The site on this target, an anti-sigma factor antagonist from Amycolatopsis, posed a mixed chemical problem. Arginine-rich strands and loops lay beside the hydrophobic face of a helix, so a binder had to accommodate long, flexible, charged side chains and a nonpolar surface together. The binder was a 118-residue nanobody, numbered here sequentially rather than by an antibody scheme. All structures and outcomes below were computed, and no affinity was measured.

Target sequence: MTVAVERLGRTVVLVVDGDVDLSTAPELHRAIESALDAGPRRLVVDLTLVRFLNSAGLEVLLAARRRAGQDTDLRLVATTRAVWRPLQVTRLHEELVIHASLPAAIAAPSSTGDEAATGG

Starting nanobody: QVKLEESGGGLVQAGGSLRLSCAASGRTSSIDIMGWFRQTPGKERELVAAIGVSDGNTHYADSVKGRFTISRDNAKSTVYLQMNSLKPEDTAVYYCAALLDPDLPWYWGPGTQVTVSS

A model of the two together, with the target as the first chain:
């Protein structure tokens, strides 16, 4: 698993490539924590190249959502069944803001106020 | 308030080049990101290229990487899109856009038509 970091103004993008499981989840966690420490207004975690996502990976994404709070607009990019199915089965797709592409995740306006995280 | 004006659109043959320009006026000191979107009939606007005003970092859609280059003239609050190796699928209305804060809506220009003929 690899994580590429891209910065664009006050937006940070993490491009994740590979499997997210018990052995790799700590690396993803550290990348997200490092990105959030920089204080971005928006953090995009792009999961389009993720081939496998299990409960260890889901816990990292939930911790990211909690750590981001209201200070950072956390968004995911998810397009494959390998990522969508775990999110749907656990209903975490209801707590996370998910876009179908990286351009959409960068471009989309925030939802209204503090209720943005519940989807639109 | 920010006002954006595009120029440089037109008709070009496949394999050709165009350069789009976008001049920003108004409250330009607060702009975080400037960029170019495009829209074909029946589809949503898609981000093509973006540049961070303070850091100069760029982002490109996969479909244009290696062919398009975004650049900025800091002194003039002007952003350019150099489009090389144009393809018929690049045909669209191109919009200049500015974002002051990721939590706010984009400001939009009126758009300029780019048509690439085979």
């Amino acid at each position: 698993m690899t994580v590429a970091v891209e910065r664009l103004g006050r937006t940070v993008v993490l491009v994740v490539d590979g499997d997210v499981d018990l052995s790799t989840a700590p690396e993803l966690h550290r990348a997200i924590e490092s990105a959030l420490d920089a204080g971005p207004r928006r953090l995009v975690v792009d999961l389009t190249l993720v081939r496998f996502l299990n409960s260890a990976g889901l816990e990292v994404l939930l911790a990211a959502r909690r750590r981001a709070g209201q200070d950072t607009d956390l968004r995911l990019v998810a397009t494959t069944r390998a990522v969508w199915r775990p999110l749907q089965v656990t209903r975490l797709h209801e707590e996370l803001v998910i876009h179908a592409s990286l351009p959409a995740a960068i471009a989309a306006p925030s939802s209204t106020g503090d209720e943005a995280a519940t989807g639109g | 308030q920010v006002k954006l004006e595009e120029s440089g659109g037109g008709l070009v043959q496949a394999g050709g080049s165009l350069r789009l320009s976008c001049a920003a006026s108004g409250r330009t000191s607060s702009i975080d990101i400037m960029g170019w979107f495009r829209q074909t009939p029946g589809k949503e606007r898609e981000l093509v290229a973006a540049i961070g005003v303070s850091d100069g970092n760029t982002h490109y859609a996969d479909s244009v990487k290696g062919r398009f280059t975004i650049s900025r003239d800091n002194a003039k609050s002007t952003v350019y899109l150099q489009m090389n190796s144009l393809k018929p699928e690049d045909t669209a209305v191109y919009y200049c856009a500015a974002l002051l804060d990721p939590d706010l809506p984009w400001y939009w220009g009126p758009g300029t038509q780019v048509t690439v003929s085979s």

In the starting model, CDR1 and CDR2 lay along target R7 to R10, CDR3 reached target R10, R41 and R42, and framework residues F37 and L47 helped cover the target helix from L102 to A107. Every edit was to the nanobody, and each mutant was built on the running best and compared with it.

The first mutant, D32N, changed a CDR1 aspartate that rested against target G9 and R10 and hydrogen-bonded to the R10 backbone. Predicted affinity turned out far lower. No reliable pose emerged. Since asparagine is nearly the same shape, the likely loss was the carboxylate, a strong hydrogen-bond acceptor well suited to an arginine-bearing loop.

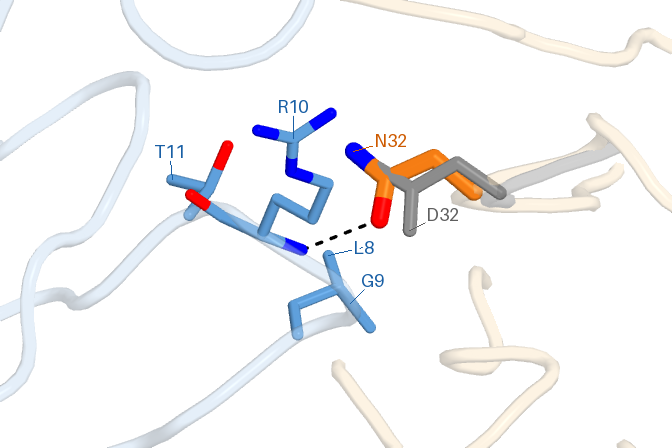
D32N beside target L8, G9, R10 and T11, with the old side chain gray, the new one orange and target residues blue. Each close-up shows one of several predicted models, with close polar atoms joined by dashes; the text goes by what most predictions agree on, which may be fewer bonds.

I33V+P102K altered an isoleucine lying on target L8 and a CDR3 proline that touched target R10 and R41 and made a backbone hydrogen bond to R42. This mutant was expected to bind less avidly than the running best. V33 still reached L8, while K102 held no stable contact. A lysine among arginines was the natural suspect, although the edits were not separated.

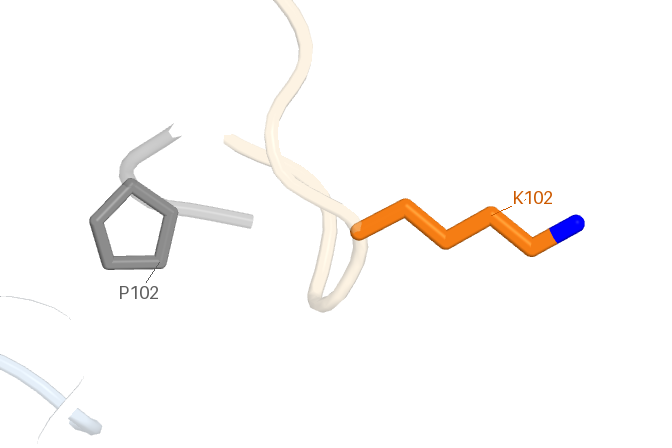
P102K, with the old binder laid onto the new pose and no target residue near enough to draw.

G52R+D55E+N57T reworked CDR2, where G52 grazed target L8 and G9, D55 hydrogen-bonded to the G9 backbone, and N57 lay against R7 and bonded to its backbone. Interaction was predicted to be strongly disfavoured. The nanobody docked differently, with R52 forming a salt bridge to target E6 and touching I106, E55 skimming L102, and T57 against P103. The new salt bridge apparently could not compensate for the original fit.

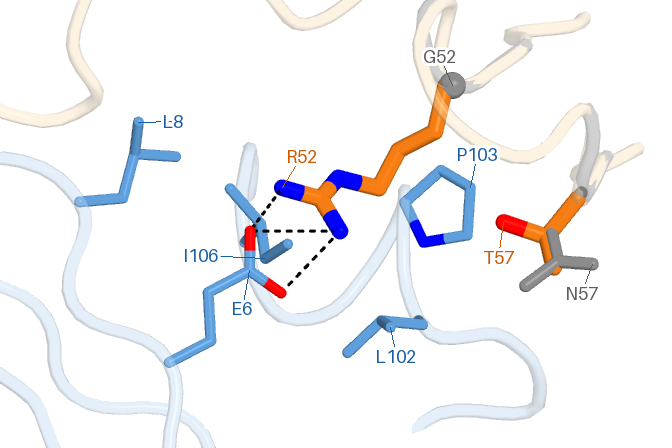
G52R and N57T near target E6, L8, L102, P103 and I106, with the old binder laid onto the new pose.

P102D put an acid in place of the proline that met target R10, R41 and R42. Modelled affinity seemed about the same, and the edit was not kept. D102 only brushed R41. Binder D101 exchanged its R41 salt bridge for a backbone hydrogen bond, and binder D32 gained a salt bridge to R42, so gains and losses may have cancelled.

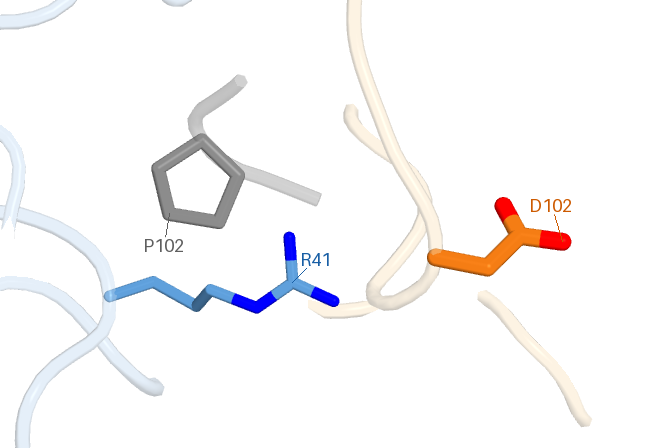
P102D beside target R41, with the old binder laid onto the new pose.

T58S removed a methyl group from a CDR2 residue in glancing contact with target L8. The edit did not appreciably move predicted binding, and threonine stayed. Serine was just as peripheral, which suggested that the methyl contributed little.

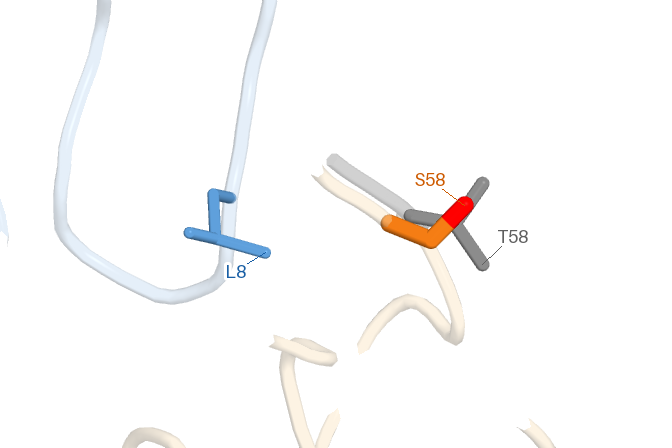
T58S beside target L8.

G52W placed the largest side chain where glycine had skimmed target L8 and G9. In the prediction, this was a large setback. The complex could not be placed with confidence, probably because an indole had no room so close to the target strand.

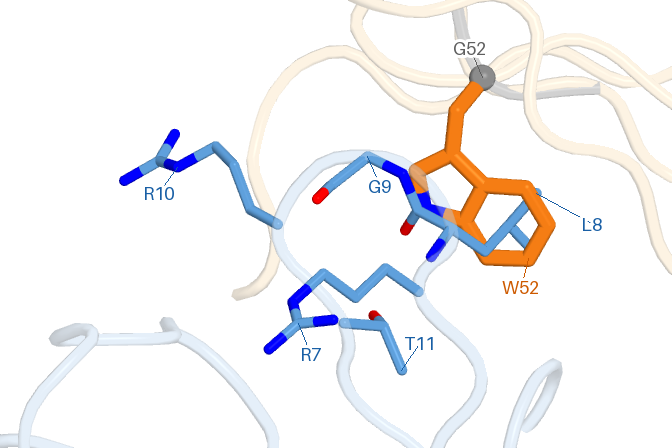
G52W laid onto the earlier pose, beside target R7 to T11.

D32Y+N57D replaced the residues that hydrogen-bonded to the backbone of target R10 and R7, respectively. Computed affinity came out far lower. There was no dependable pose to inspect. Losing the aspartate at 32 might have sufficed, given D32N, but the share due to N57D was unknown.

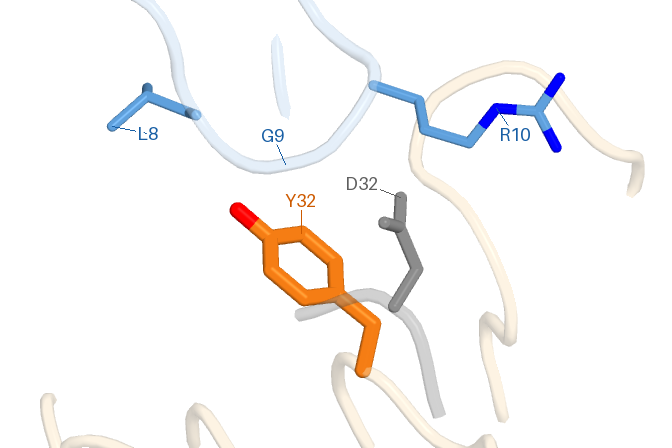
D32Y beside target L8, G9 and R10.

D101F exchanged the CDR3 aspartate that formed salt bridges with target R10 and R41 for an aromatic ring. The mutant was predicted to bind less well than the running best. F101 lay against R10, but the pose shifted, and binder P102 lost its R41 contact and R42 hydrogen bond while binder P105 picked up target G113. A ring can sit favourably on arginine, but here it seemed a poor substitute for charge pairing.

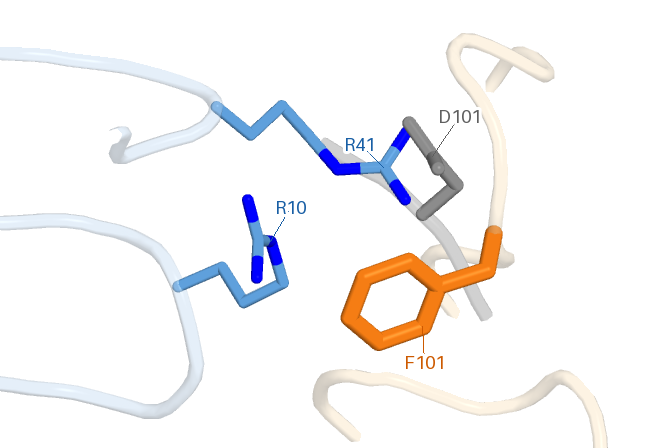
D101F beside target R10 and R41.

D101Y tried a ring with a hydroxyl in place of the same salt-bridging aspartate. The modelled interaction was disfavoured. Y101 also leaned on target R10 in a shifted pose, P102 suffered the same losses, and binder N57 stopped packing against R7. The hydroxyl apparently could not stand in for a negative charge.

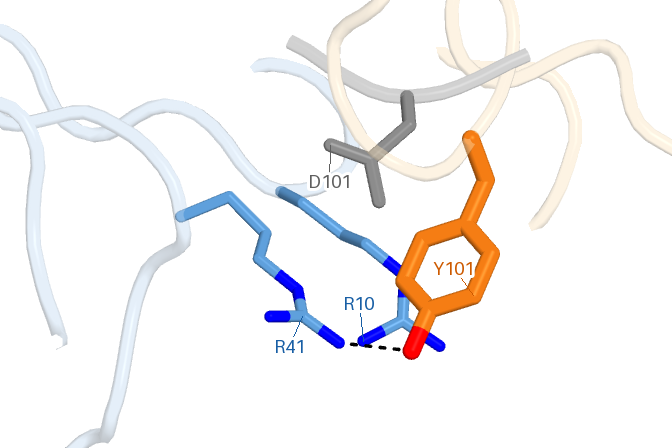
D101Y beside target R10 and R41.

N57E lengthened and charged the residue that touched target R7 and hydrogen-bonded to its backbone. Affinity appeared lower in the prediction. E57 kept the contact but lost the hydrogen bond, and made no salt bridge. Despite the neighbouring arginine, this position seemed to need backbone-bonding geometry more than charge.

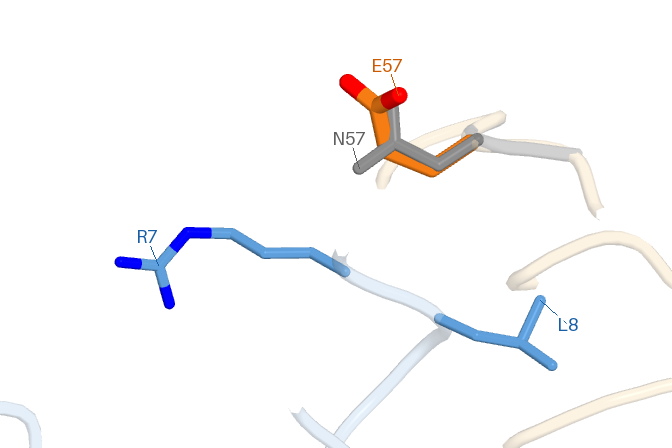
N57E beside target R7 and L8.

I33Y+G52R+D101E enlarged the isoleucine on target L8, the glycine near L8 and G9, and the aspartate paired with R10 and R41. Together they severely impaired predicted binding. No trustworthy pose was found. Crowding around L8 was plausible, but the combination could not show whether glutamate alone would serve at 101.

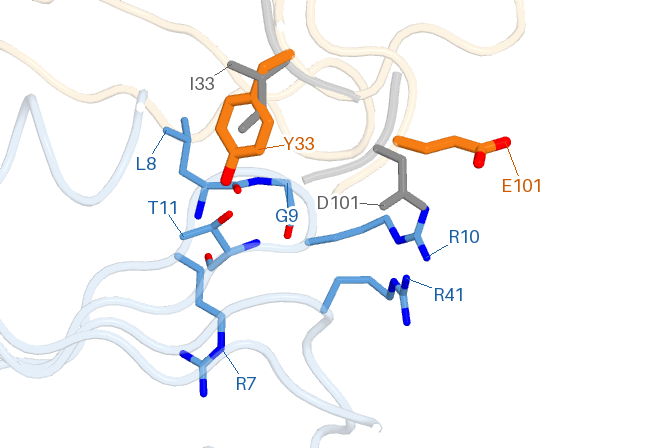
I33Y and D101E laid onto the earlier pose, beside target R7 to T11 and R41.

D32N+I51K combined the amide replacement of the aspartate on target G9 and R10 with a change to an isoleucine that hardly reached L8. The computed result was a major setback. The pose was again uncertain. D32N had done as much alone, so little could be learned about the lysine.

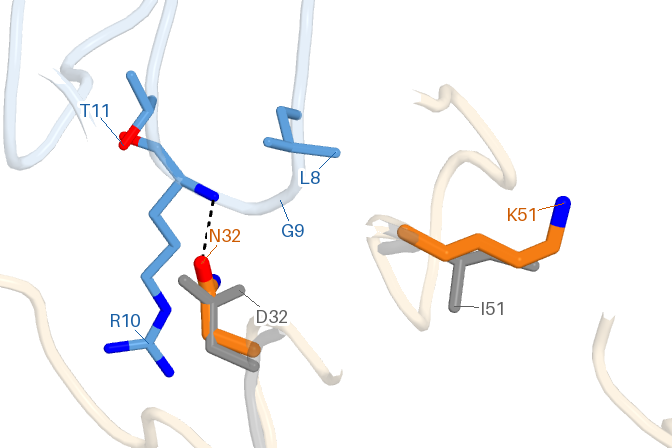
D32N and I51K with target L8, G9, R10 and T11.

G52P+P102V changed the glycine grazing target L8 and G9 and the proline against R10, R41 and R42. Predicted affinity turned out higher, and this mutant became the running best. P52 now packed against L8, while V102 lay on R41 and R42 and made a backbone-to-backbone hydrogen bond with target S110. Binder N57 traded its packing on R7 for E6 and gained a backbone-to-backbone bond with R7, while binder D55 lost its bond to G9.

Proline may have filled a small gap beside L8, and valine supplied a backbone NH that proline lacks. Neither edit could be credited alone.

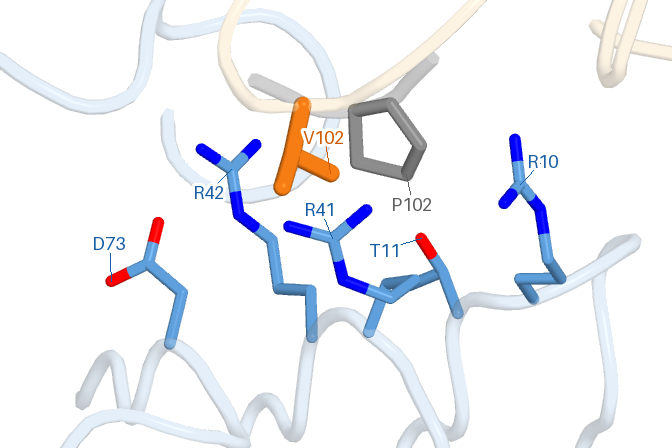
P102V among target R10, T11, R41, R42 and D73.

P52M replaced the newly installed proline on target L8 with a longer, flexible hydrophobe. The mutant was expected to bind far less avidly than the running best. It gave no convincing pose. As with tryptophan, size was the likely trouble, and hydrophobicity alone was not enough.

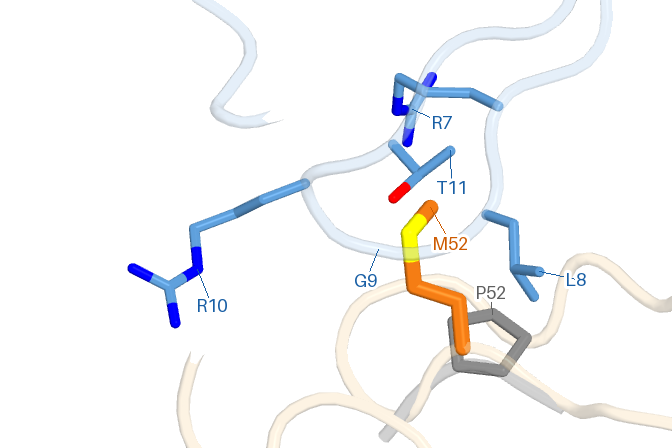
P52M laid onto the earlier pose, beside target R7 to T11.

W106F shrank the CDR3 tryptophan that covered target A107 and hydrogen-bonded to its backbone. Interaction was strongly disfavoured in the model. No pose could be trusted. Phenylalanine lacks the indole NH and offers less surface, and either loss might have loosened the hold on the end of the helix.

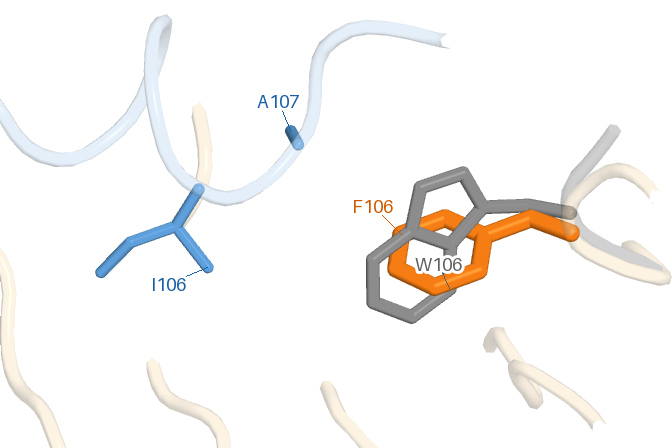
W106F laid onto the earlier pose, beside target I106 and A107.

D103S removed a CDR3 carboxylate that formed a salt bridge with target R41 and hydrogen-bonded to S110. Computed affinity was higher, and serine was carried forward into the running best. S103 made only slight contact with either residue, so the contacts did not explain the gain.

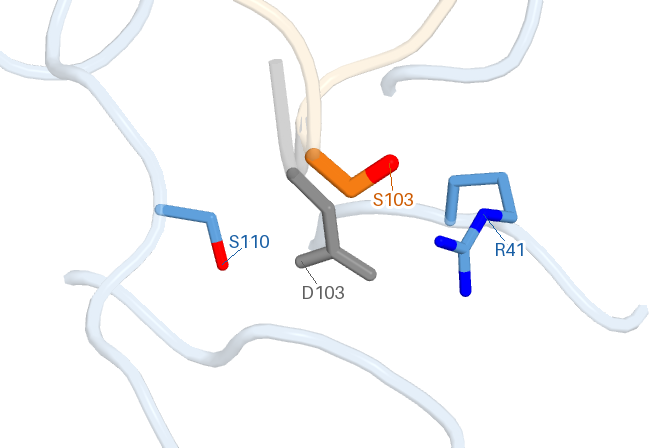
D103S beside target R41 and S110.

S103I put a branched hydrophobe in place of that serine, which just skimmed target R41 and S110. The edit impaired predicted binding. I103 did pack against S110, but these polar surroundings probably suited serine or aspartate better than a larger, nonpolar group.

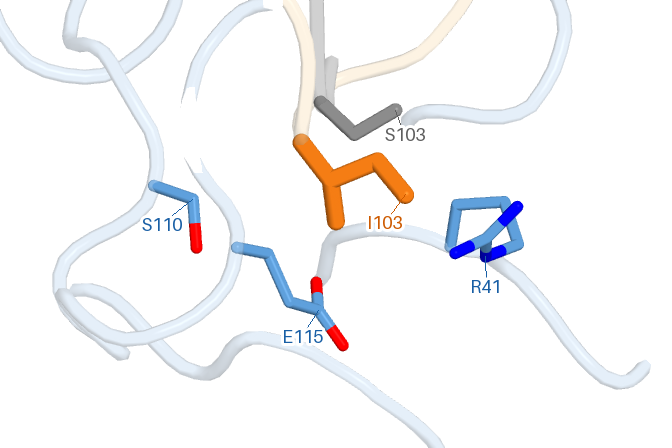
S103I near target R41, S110 and E115.

I51L+P52A+S103D changed the isoleucine at the edge of target L8, the proline resting on it, and the serine near R41 and S110. The prediction showed an improvement, and all three edits entered the running best. L51 remained peripheral, A52 kept the L8 contact, and D103 recovered its R41 salt bridge and S110 hydrogen bond. Binder D55 regained its bond to G9 and N57 moved from E6 to L8, while D32 lost contact with G9 and A50 with L8.

Because removing D103 had helped earlier, its return could not simply be credited. A better-seated CDR2 was one possible explanation, but no edit was isolated in this background.

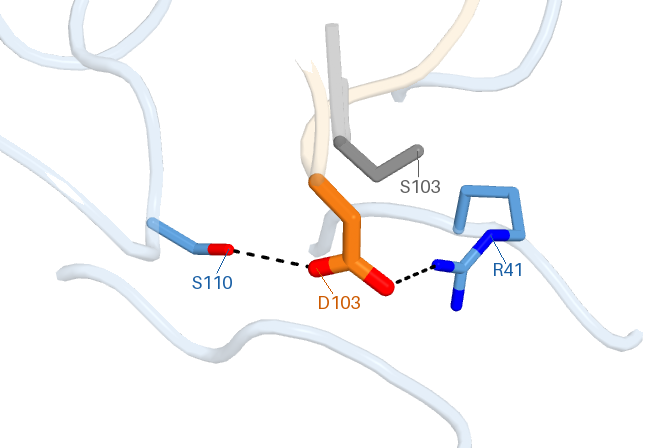
S103D beside target R41 and S110.

D32Q substituted a longer, neutral amide for the aspartate, which by now touched target R10, bonded to its backbone and formed a salt bridge with it. Predicted affinity fell sharply. Q32 scarcely reached R10. Binder D55 lost its G9 bond, N57 its L8 contact and D101 its R41 salt bridge, although D103 packed against R41 and S110. The short carboxylate seemed to help position the whole interface.

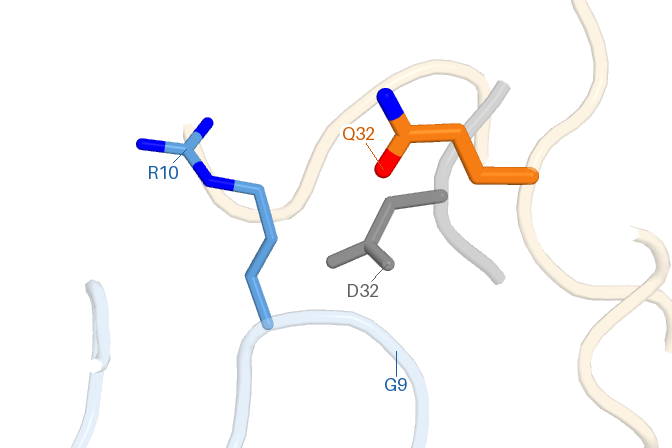
D32Q beside target G9 and R10.

The overall best was therefore the I51L+P52A+S103D mutant, which differed from the start by I51L+G52A+P102V. It had a confidently modelled interface and was predicted to bind far better than the starting nanobody.

Final nanobody: QVKLEESGGGLVQAGGSLRLSCAASGRTSSIDIMGWFRQTPGKERELVAALAVSDGNTHYADSVKGRFTISRDNAKSTVYLQMNSLKPEDTAVYYCAALLDVDLPWYWGPGTQVTVSS

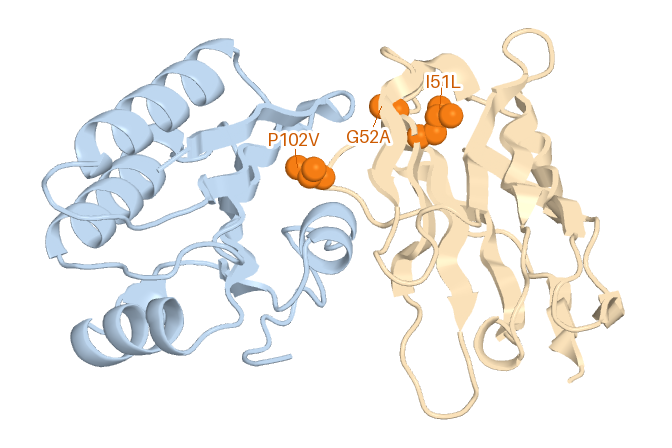
The final complex, with the target pale blue, the binder pale orange and side chains that differ from the start as orange spheres.

For this target, the predictions favoured aspartates at binder 32 and 101, the first holding target R10 and the second bridging R10 and R41. They favoured asparagine at 57 against the R7 backbone and tryptophan at 106 on A107. Beside target L8, they preferred a compact residue at 52, alanine or proline, and valine at 102 fitted against R41 and R42, though these gains came only in combinations. Position 103 accepted serine or aspartate, depending on context. The best model also retained binder I33 on L8, D55 on G9, and F37, L47 and H59 on the helix, none of them tested alone.

The predictions argued against neutral replacements at 32, aromatic rings at 101, bulk at 52, glutamate at 57, phenylalanine at 106, isoleucine at 103 and probably lysine at 102. Even among so many arginines, an extra acid brought no predicted gain at 57 or 102, so the placement of charge seemed to matter more than its amount.